Biochemist: Which surface does the binder cover on this target, a plant stress-response A/B barrel domain-containing protein?

Structural biologist: An alanine-rich helical stretch and the strands beside it, using its own second and third helices. The structures are modeled, so every effect on binding is a prediction, not a measurement.

Biochemist: Here is the target: MEFKHLCLVRFKEGVVVEDIIEELTKLAAELDTVKFFGWGKDVLNQEALTQGFTHVFSMSFASAEDLAAYMGHEKHSAFAATFMAVLDKVVVLDFPFVVAKPAPSPEAA

And the starting binder: GMSPAEMREYLLSMEFYPKMSDRMKKIYLKFVENFVKNAKKMDEEPVEAEMEYGVAFYEKYVELNQ

Predicted structure:
Amino acid sequence: MEFKHLCLVRFKEGVVVEDIIEELTKLAAELDTVKFFGWGKDVLNQEALTQGFTHVFSMSFASAEDLAAYMGHEKHSAFAATFMAVLDKVVVLDFPFVVAKPAPSPEAA
Amino acid sequence: GMSPAEMREYLLSMEFYPKMSDRMKKIYLKFVENFVKNAKKMDEEPVEAEMEYGVAFYEKYVELNQ
């Protein structure tokens, strides 16, 4: 069962967001527990709709146990200190992920 | 704020800790040690938020596996 770790964030003013994203991308690539990592920047720019969040970070794990191991990994813990320090606000959602409409295969697309 | 020793003691005093399997205890102890090691690099508010998140996650995981 896929388990998702989703973060919505707003970065503090003056943060070089590209550097933070590069560091997180490297961390995700180094840790086998992370089965998927993706991110995006909001394009709406409508604070009433976005609640002030600007970026979304999404990771997938094979299980809640794999997320627990990720949380405790030394490389994650070192990055988390840097990451949390540069945020004005953050929301974290951890949940078993339900696929209701699977993606089409590459050949069918 | 909490000293590193106080943070470790707090995290190891959680009621869910003795309920964990041996495998999960090993994982949680690794989280505790790495969190405390890195907490001095953070302002007090981010430390408290990260600690609260960690406690809530591991507590819920134990509850769901009882």

What does the binder substitution K30A do?

Structural biologist: Lys30, in the second helix, only grazes target Gly72. Predicted binding is stronger, making this mutant the current lead. Alanine grazes the same glycine, so contacts don't explain the gain.

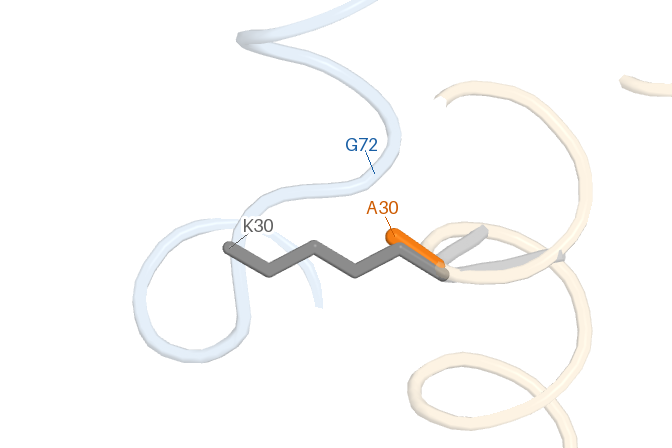
K30A near Gly72, with the old side chain gray, the new one orange and target residues blue. Only one of the repeated predictions is pictured each time, with dashes for its possible hydrogen bonds; only those that persist from model to model count as bonds in the text.

Biochemist: What about N38D, M42L and Y58L together?

Structural biologist: Asn38 rests on target Ser77 and Ala78, and loop residue Met42 on Ala81. Tyr58 covers target Ala68 and Met71, hydrogen-bonding to the Ala68 backbone. Predicted binding is far weaker, with no reliable placement. Leucine cannot make that bond, but any of the three could be responsible.

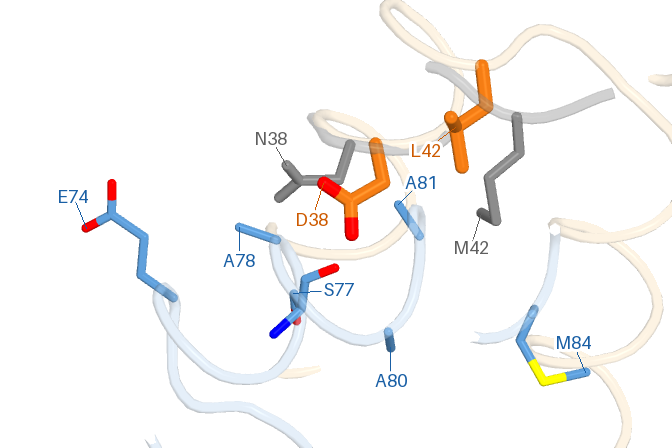
N38D and M42L overlaid on the earlier pose, near target Ser77, Ala78 and Ala81.

Biochemist: And Y58F alone?

Structural biologist: That removes only the hydroxyl bonded to the target's Ala68 backbone. The mutant is a poorer predicted binder. Phenylalanine keeps Ala68 but loses Met71, and binder residues 27, 31 and 61 also shed contacts. The bond probably helps seat the ring and its neighbors.

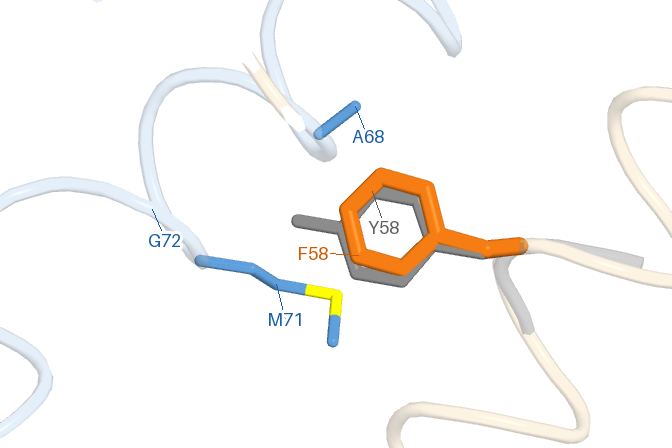
Y58F beside target Ala68, Met71 and Gly72.

Biochemist: How does Y53E fare?

Structural biologist: Tyr53, in the third helix, lies against target His5, Met71 and Val92 and hydrogen-bonds to Asp94. This is expected to be a much weaker binder, and its position is uncertain. Glutamate likely fails to replace the ring's packing while bringing negative charge toward that aspartate.

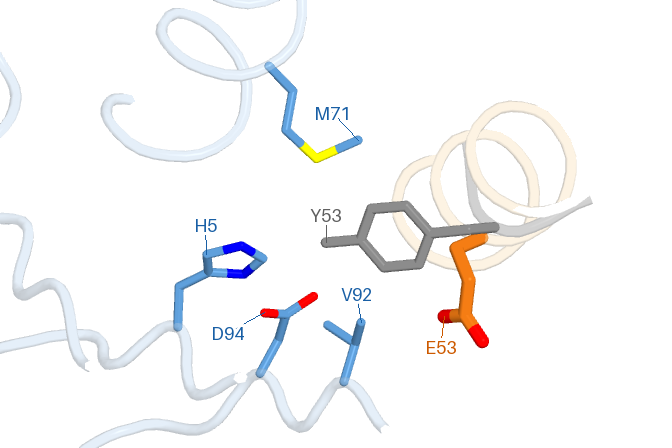
Y53E overlaid on the earlier pose, with target His5, Met71, Val92 and Asp94.

Biochemist: Suppose we combine F31A, N34D and Y61R.

Structural biologist: Phe31 sits on target Gly72, Asn34 bonds to that glycine's backbone and touches Glu74, and Tyr61 spans Ala64, Glu65 and Ala68. Predicted binding is far weaker, and no convincing complex emerges. Losing two rings could matter, as could aspartate's inability to donate the hydrogen bond.

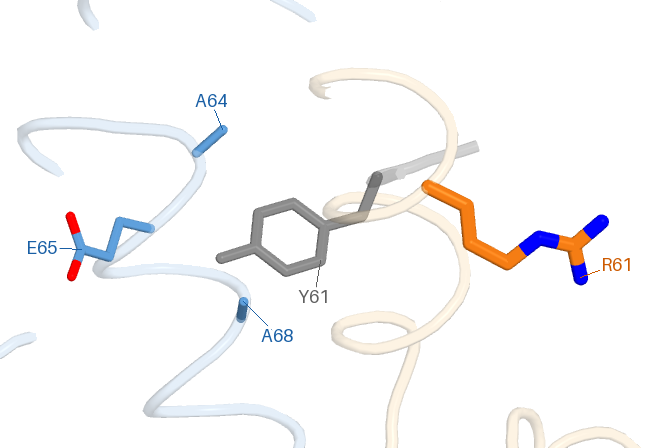
Y61R with target Ala64, Glu65 and Ala68.

Biochemist: What happens with I27H?

Structural biologist: Ile27, in the second helix, contacts target Glu65 and Ala68. The result is a poorer predicted binder. Histidine adds a hydrogen bond to Glu65 and reaches Ala69, but binder Phe31 leaves target Gly72 and Tyr61 leaves Ala68. The ring may disturb nearby packing more than its bond repays.

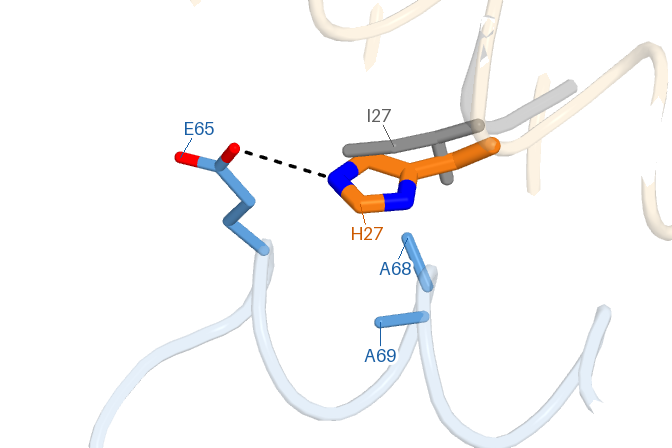
I27H against target Glu65, Ala68 and Ala69.

Biochemist: And F35Y with P46L?

Structural biologist: Phe35 just brushes target Ser77, while Pro46, in the third helix, meets Met84 and Ala85. Predicted binding is much weaker, without a dependable pose. Both side chains grow, so crowding is possible, though I can't say at which site.

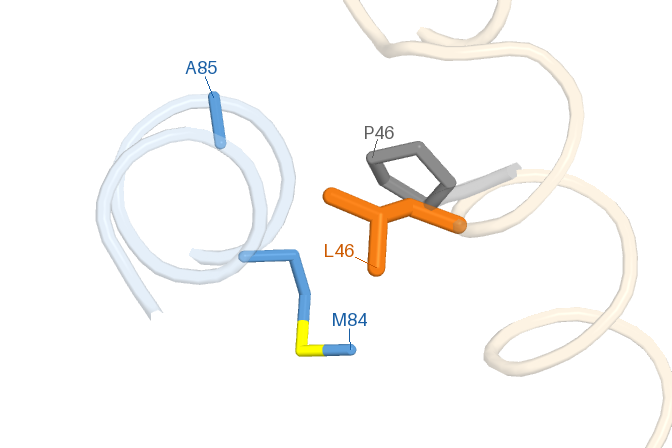
P46L near target Met84 and Ala85.

Biochemist: What does F57H do?

Structural biologist: Phe57 lies on a nonpolar patch of the target: Leu67, Ala68 and Met71. The mutant is expected to be a far weaker binder and has no clear docking position. Histidine is smaller and more polar, and probably costly to bury there.

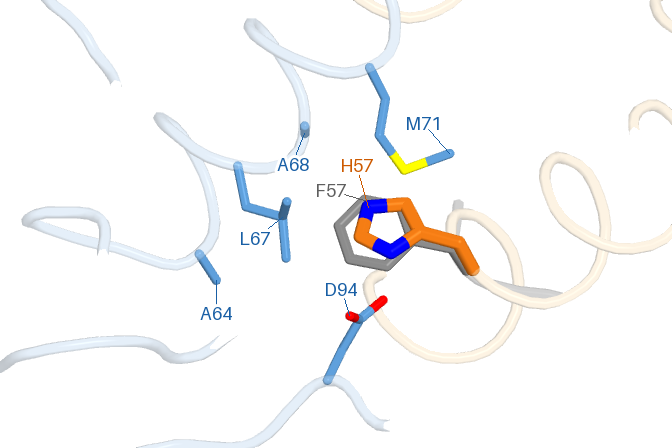
F57H with target Leu67, Ala68 and Met71.

Biochemist: Take N34Y, M42Y and A49S.

Structural biologist: Asn34 bonds to the target's Gly72 backbone, Met42 touches Ala81, and Ala49 hardly reaches Met84. This is a much poorer predicted binder, with no trustworthy placement. Two bulky rings may not fit against the target's helices, but their effects can't be separated from the serine's.

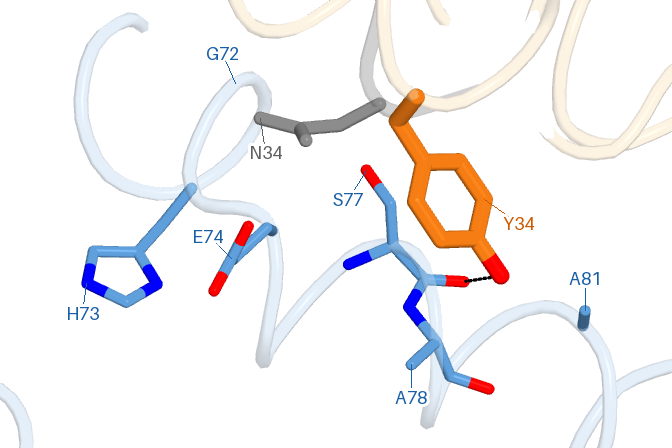
N34Y near target Gly72, Glu74 and Ser77.

Biochemist: What about P4G, Y53E and Y61V?

Structural biologist: Pro4, in the first helix, has no lasting target contact. Tyr53 bonds to target Asp94, and Tyr61 covers Ala64, Glu65 and Ala68. Predicted binding is far weaker and the pose unresolved. Y53E did that alone, so we learn little about the other two.

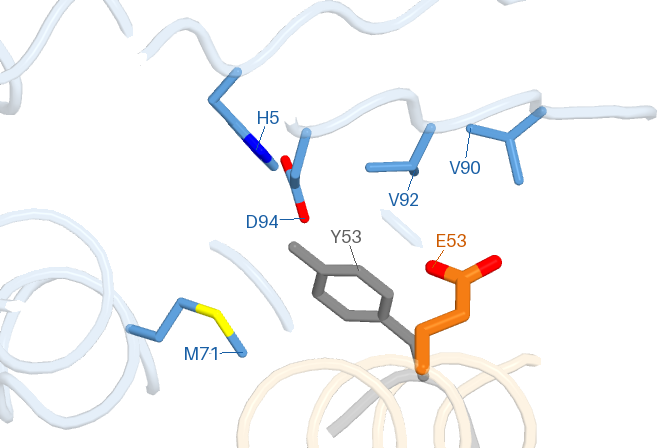
Y53E overlaid on the earlier pose, among target His5, Met71, Val92 and Asp94.

Biochemist: And F31Y paired with P46N?

Structural biologist: Phe31 rests on target Gly72, and Pro46 on Met84 and Ala85. The pair gives a better predicted binder and becomes the current lead. Tyr31 keeps Gly72, Asn46 keeps only Met84, and binder Glu50 now reaches Met84 too. Replacing proline might let the third helix settle differently, but either substitution could carry the gain.

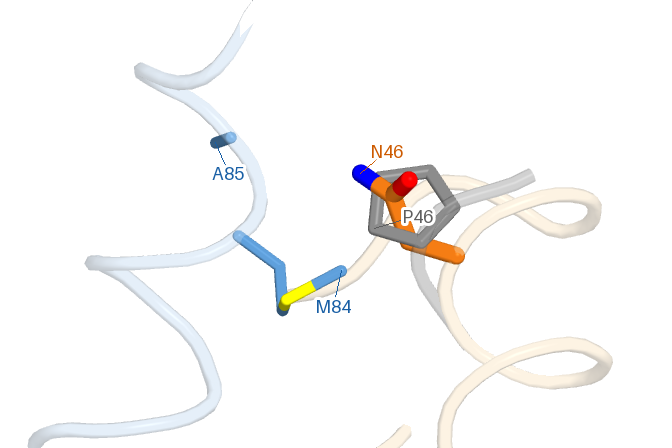
P46N beside target Met84 and Ala85.

Biochemist: What does Y53R do?

Structural biologist: Tyr53 here contacts target Met71, Val92 and Asp94, still bonding to the aspartate. Predicted binding is much weaker, and the binder can't be placed with confidence. Arginine could in principle pair with Asp94, but as with glutamate, a flexible charged chain seems a poor stand-in for the ring.

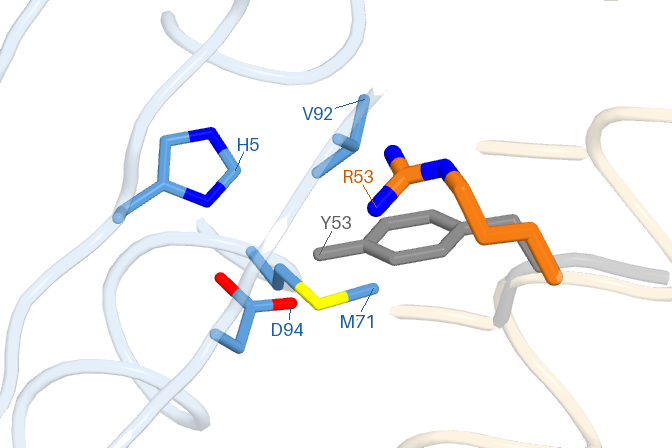
Y53R with target His5, Met71, Val92 and Asp94.

Biochemist: How about I27D?

Structural biologist: Ile27 still touches target Glu65 and Ala68. Predicted binding is essentially unchanged, and the current lead stays. Aspartate keeps Ala68 but sits near Glu65's like charge. Binder Ala30 settles on target Gly72, Tyr31 shifts to Met71, and Glu50 leaves Met84. Perhaps this site accommodates a small side chain more easily than histidine's ring.

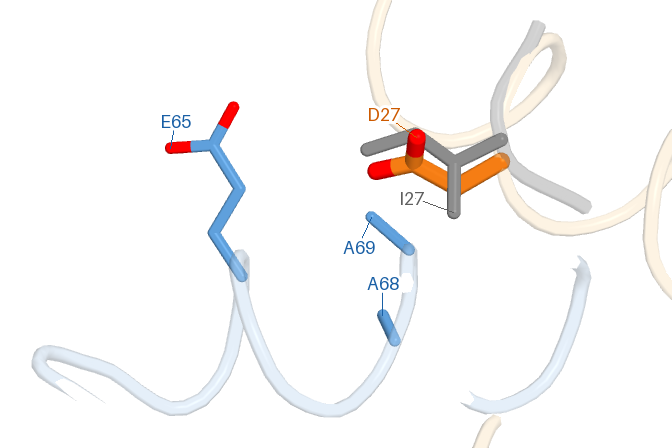
I27D near target Glu65, Ala68 and Ala69.

Biochemist: Now consider K37R, E50R and Y53F.

Structural biologist: Lys37 forms a salt bridge with target Glu74, Glu50 touches Met84, and Tyr53 bonds to Asp94. We get a far poorer predicted binder. Arg50 keeps Met84, and Phe53 keeps Met71 and Val92, but the bridge and bond vanish, and binder residues 46, 58 and 61 lose contacts. Both polar losses may contribute.

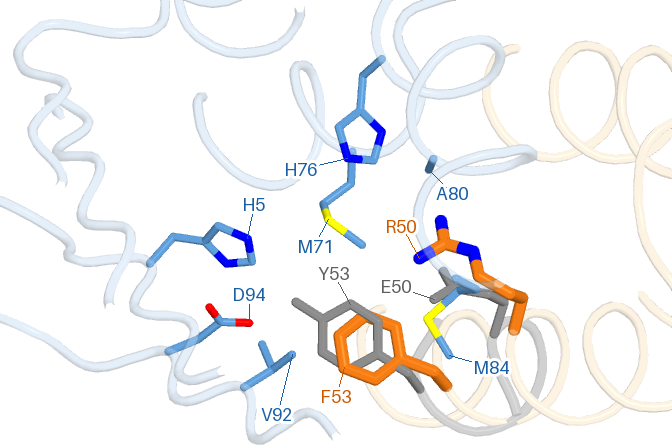
Y53F and E50R with target Met71, Met84, Val92 and Asp94.

Biochemist: And A30F, Y31F and Y61F?

Structural biologist: Ala30 skims target Gly72, Tyr31 rests on it, and Tyr61 spans Ala64, Glu65 and Ala68. This mutant is expected to be a much weaker binder. All three replacements touch the same residues as before, leaving the drop unexplained.

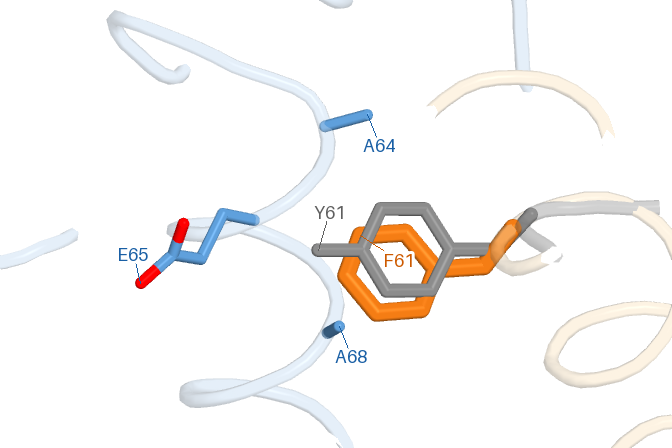
Y61F against target Ala64, Glu65 and Ala68.

Biochemist: What comes of N34Q?

Structural biologist: Asn34 bonds to the target's Gly72 backbone and leans on Glu74. With one extra methylene, predicted binding is far weaker. Glutamine touches Glu74 and Ser77 but misses the bond, while binder Asn38 loses target Ala78 and Tyr61 loses Ala68. The site apparently needs a donor with just asparagine's reach.

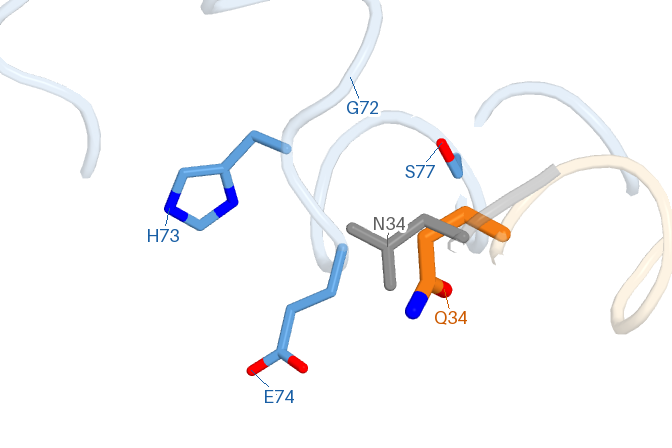
N34Q with target Gly72, Glu74 and Ser77.

Biochemist: And A49F?

Structural biologist: Ala49, in the third helix, makes no consistent target contact in the current lead. The mutant is expected to be a stronger binder and takes over as lead. Phenylalanine reaches target Met84, Val90 and Val92, probably filling unused nonpolar space between helix and strand. Binder Asn46 also gains a hydrogen bond to the Met84 backbone, and Tyr53 one to His5.

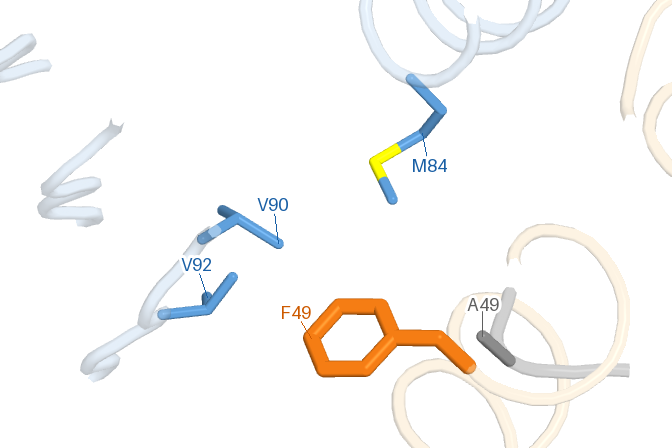
A49F against target Met84, Val90 and Val92.

Biochemist: What about S3T, E15P and E52A?

Structural biologist: Ser3 and Glu15 lie in loops and Glu52 in the third helix, none in steady contact with the target. Predicted binding is stronger, so all three are kept. The new residues make no steady contacts either. An effect on the binder's own fold is conceivable, but the interface offers no explanation.

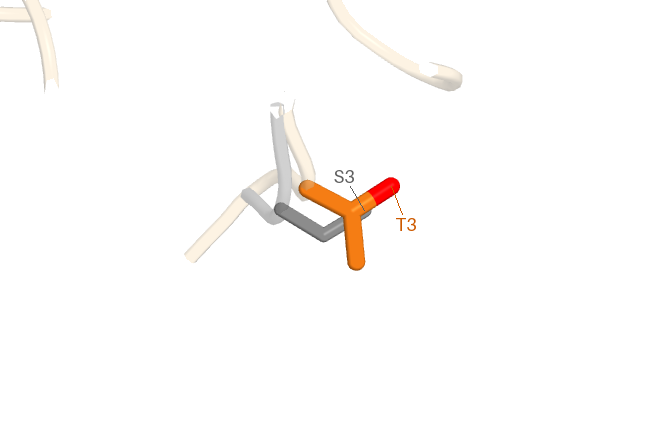
S3T, with no target residue close enough to draw.

Biochemist: Which design is best overall?

Structural biologist: That last mutant, carrying S3T, E15P, K30A, F31Y, P46N, A49F and E52A. It is a far better predicted binder than the start, with a confidently modeled interface: GMTPAEMREYLLSMPFYPKMSDRMKKIYLAYVENFVKNAKKMDEENVEFEMAYGVAFYEKYVELNQ

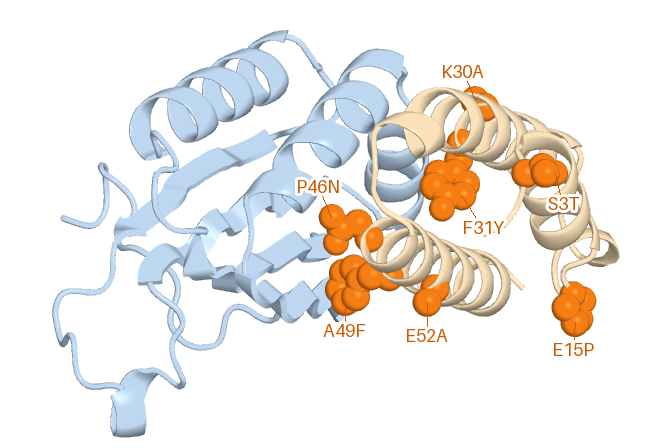
The final complex, target pale blue and binder pale orange, with side chains that differ from the start as orange spheres.

Biochemist: So what does this target want from a binder?

Structural biologist: The predictions favor aromatic rings on its nonpolar surface, held by well-placed hydrogen bonds. The binder's third helix supplies Phe49 against target Met84, Val90 and Val92, and Phe57 against Leu67, Ala68 and Met71. Binder Tyr53 bonds to target His5 and Asp94, and Tyr58 to the Ala68 backbone. From the second helix, short Asn34 bonds to the target's Gly72 backbone. Alanine is favored over lysine at binder position 30, while support for Tyr31, Asn46 and Tyr61 comes only from combined substitutions.

The predictions disfavor charge at binder position 53, histidine at 27 or 57, a longer side chain at 34, and losing the hydroxyl at 58.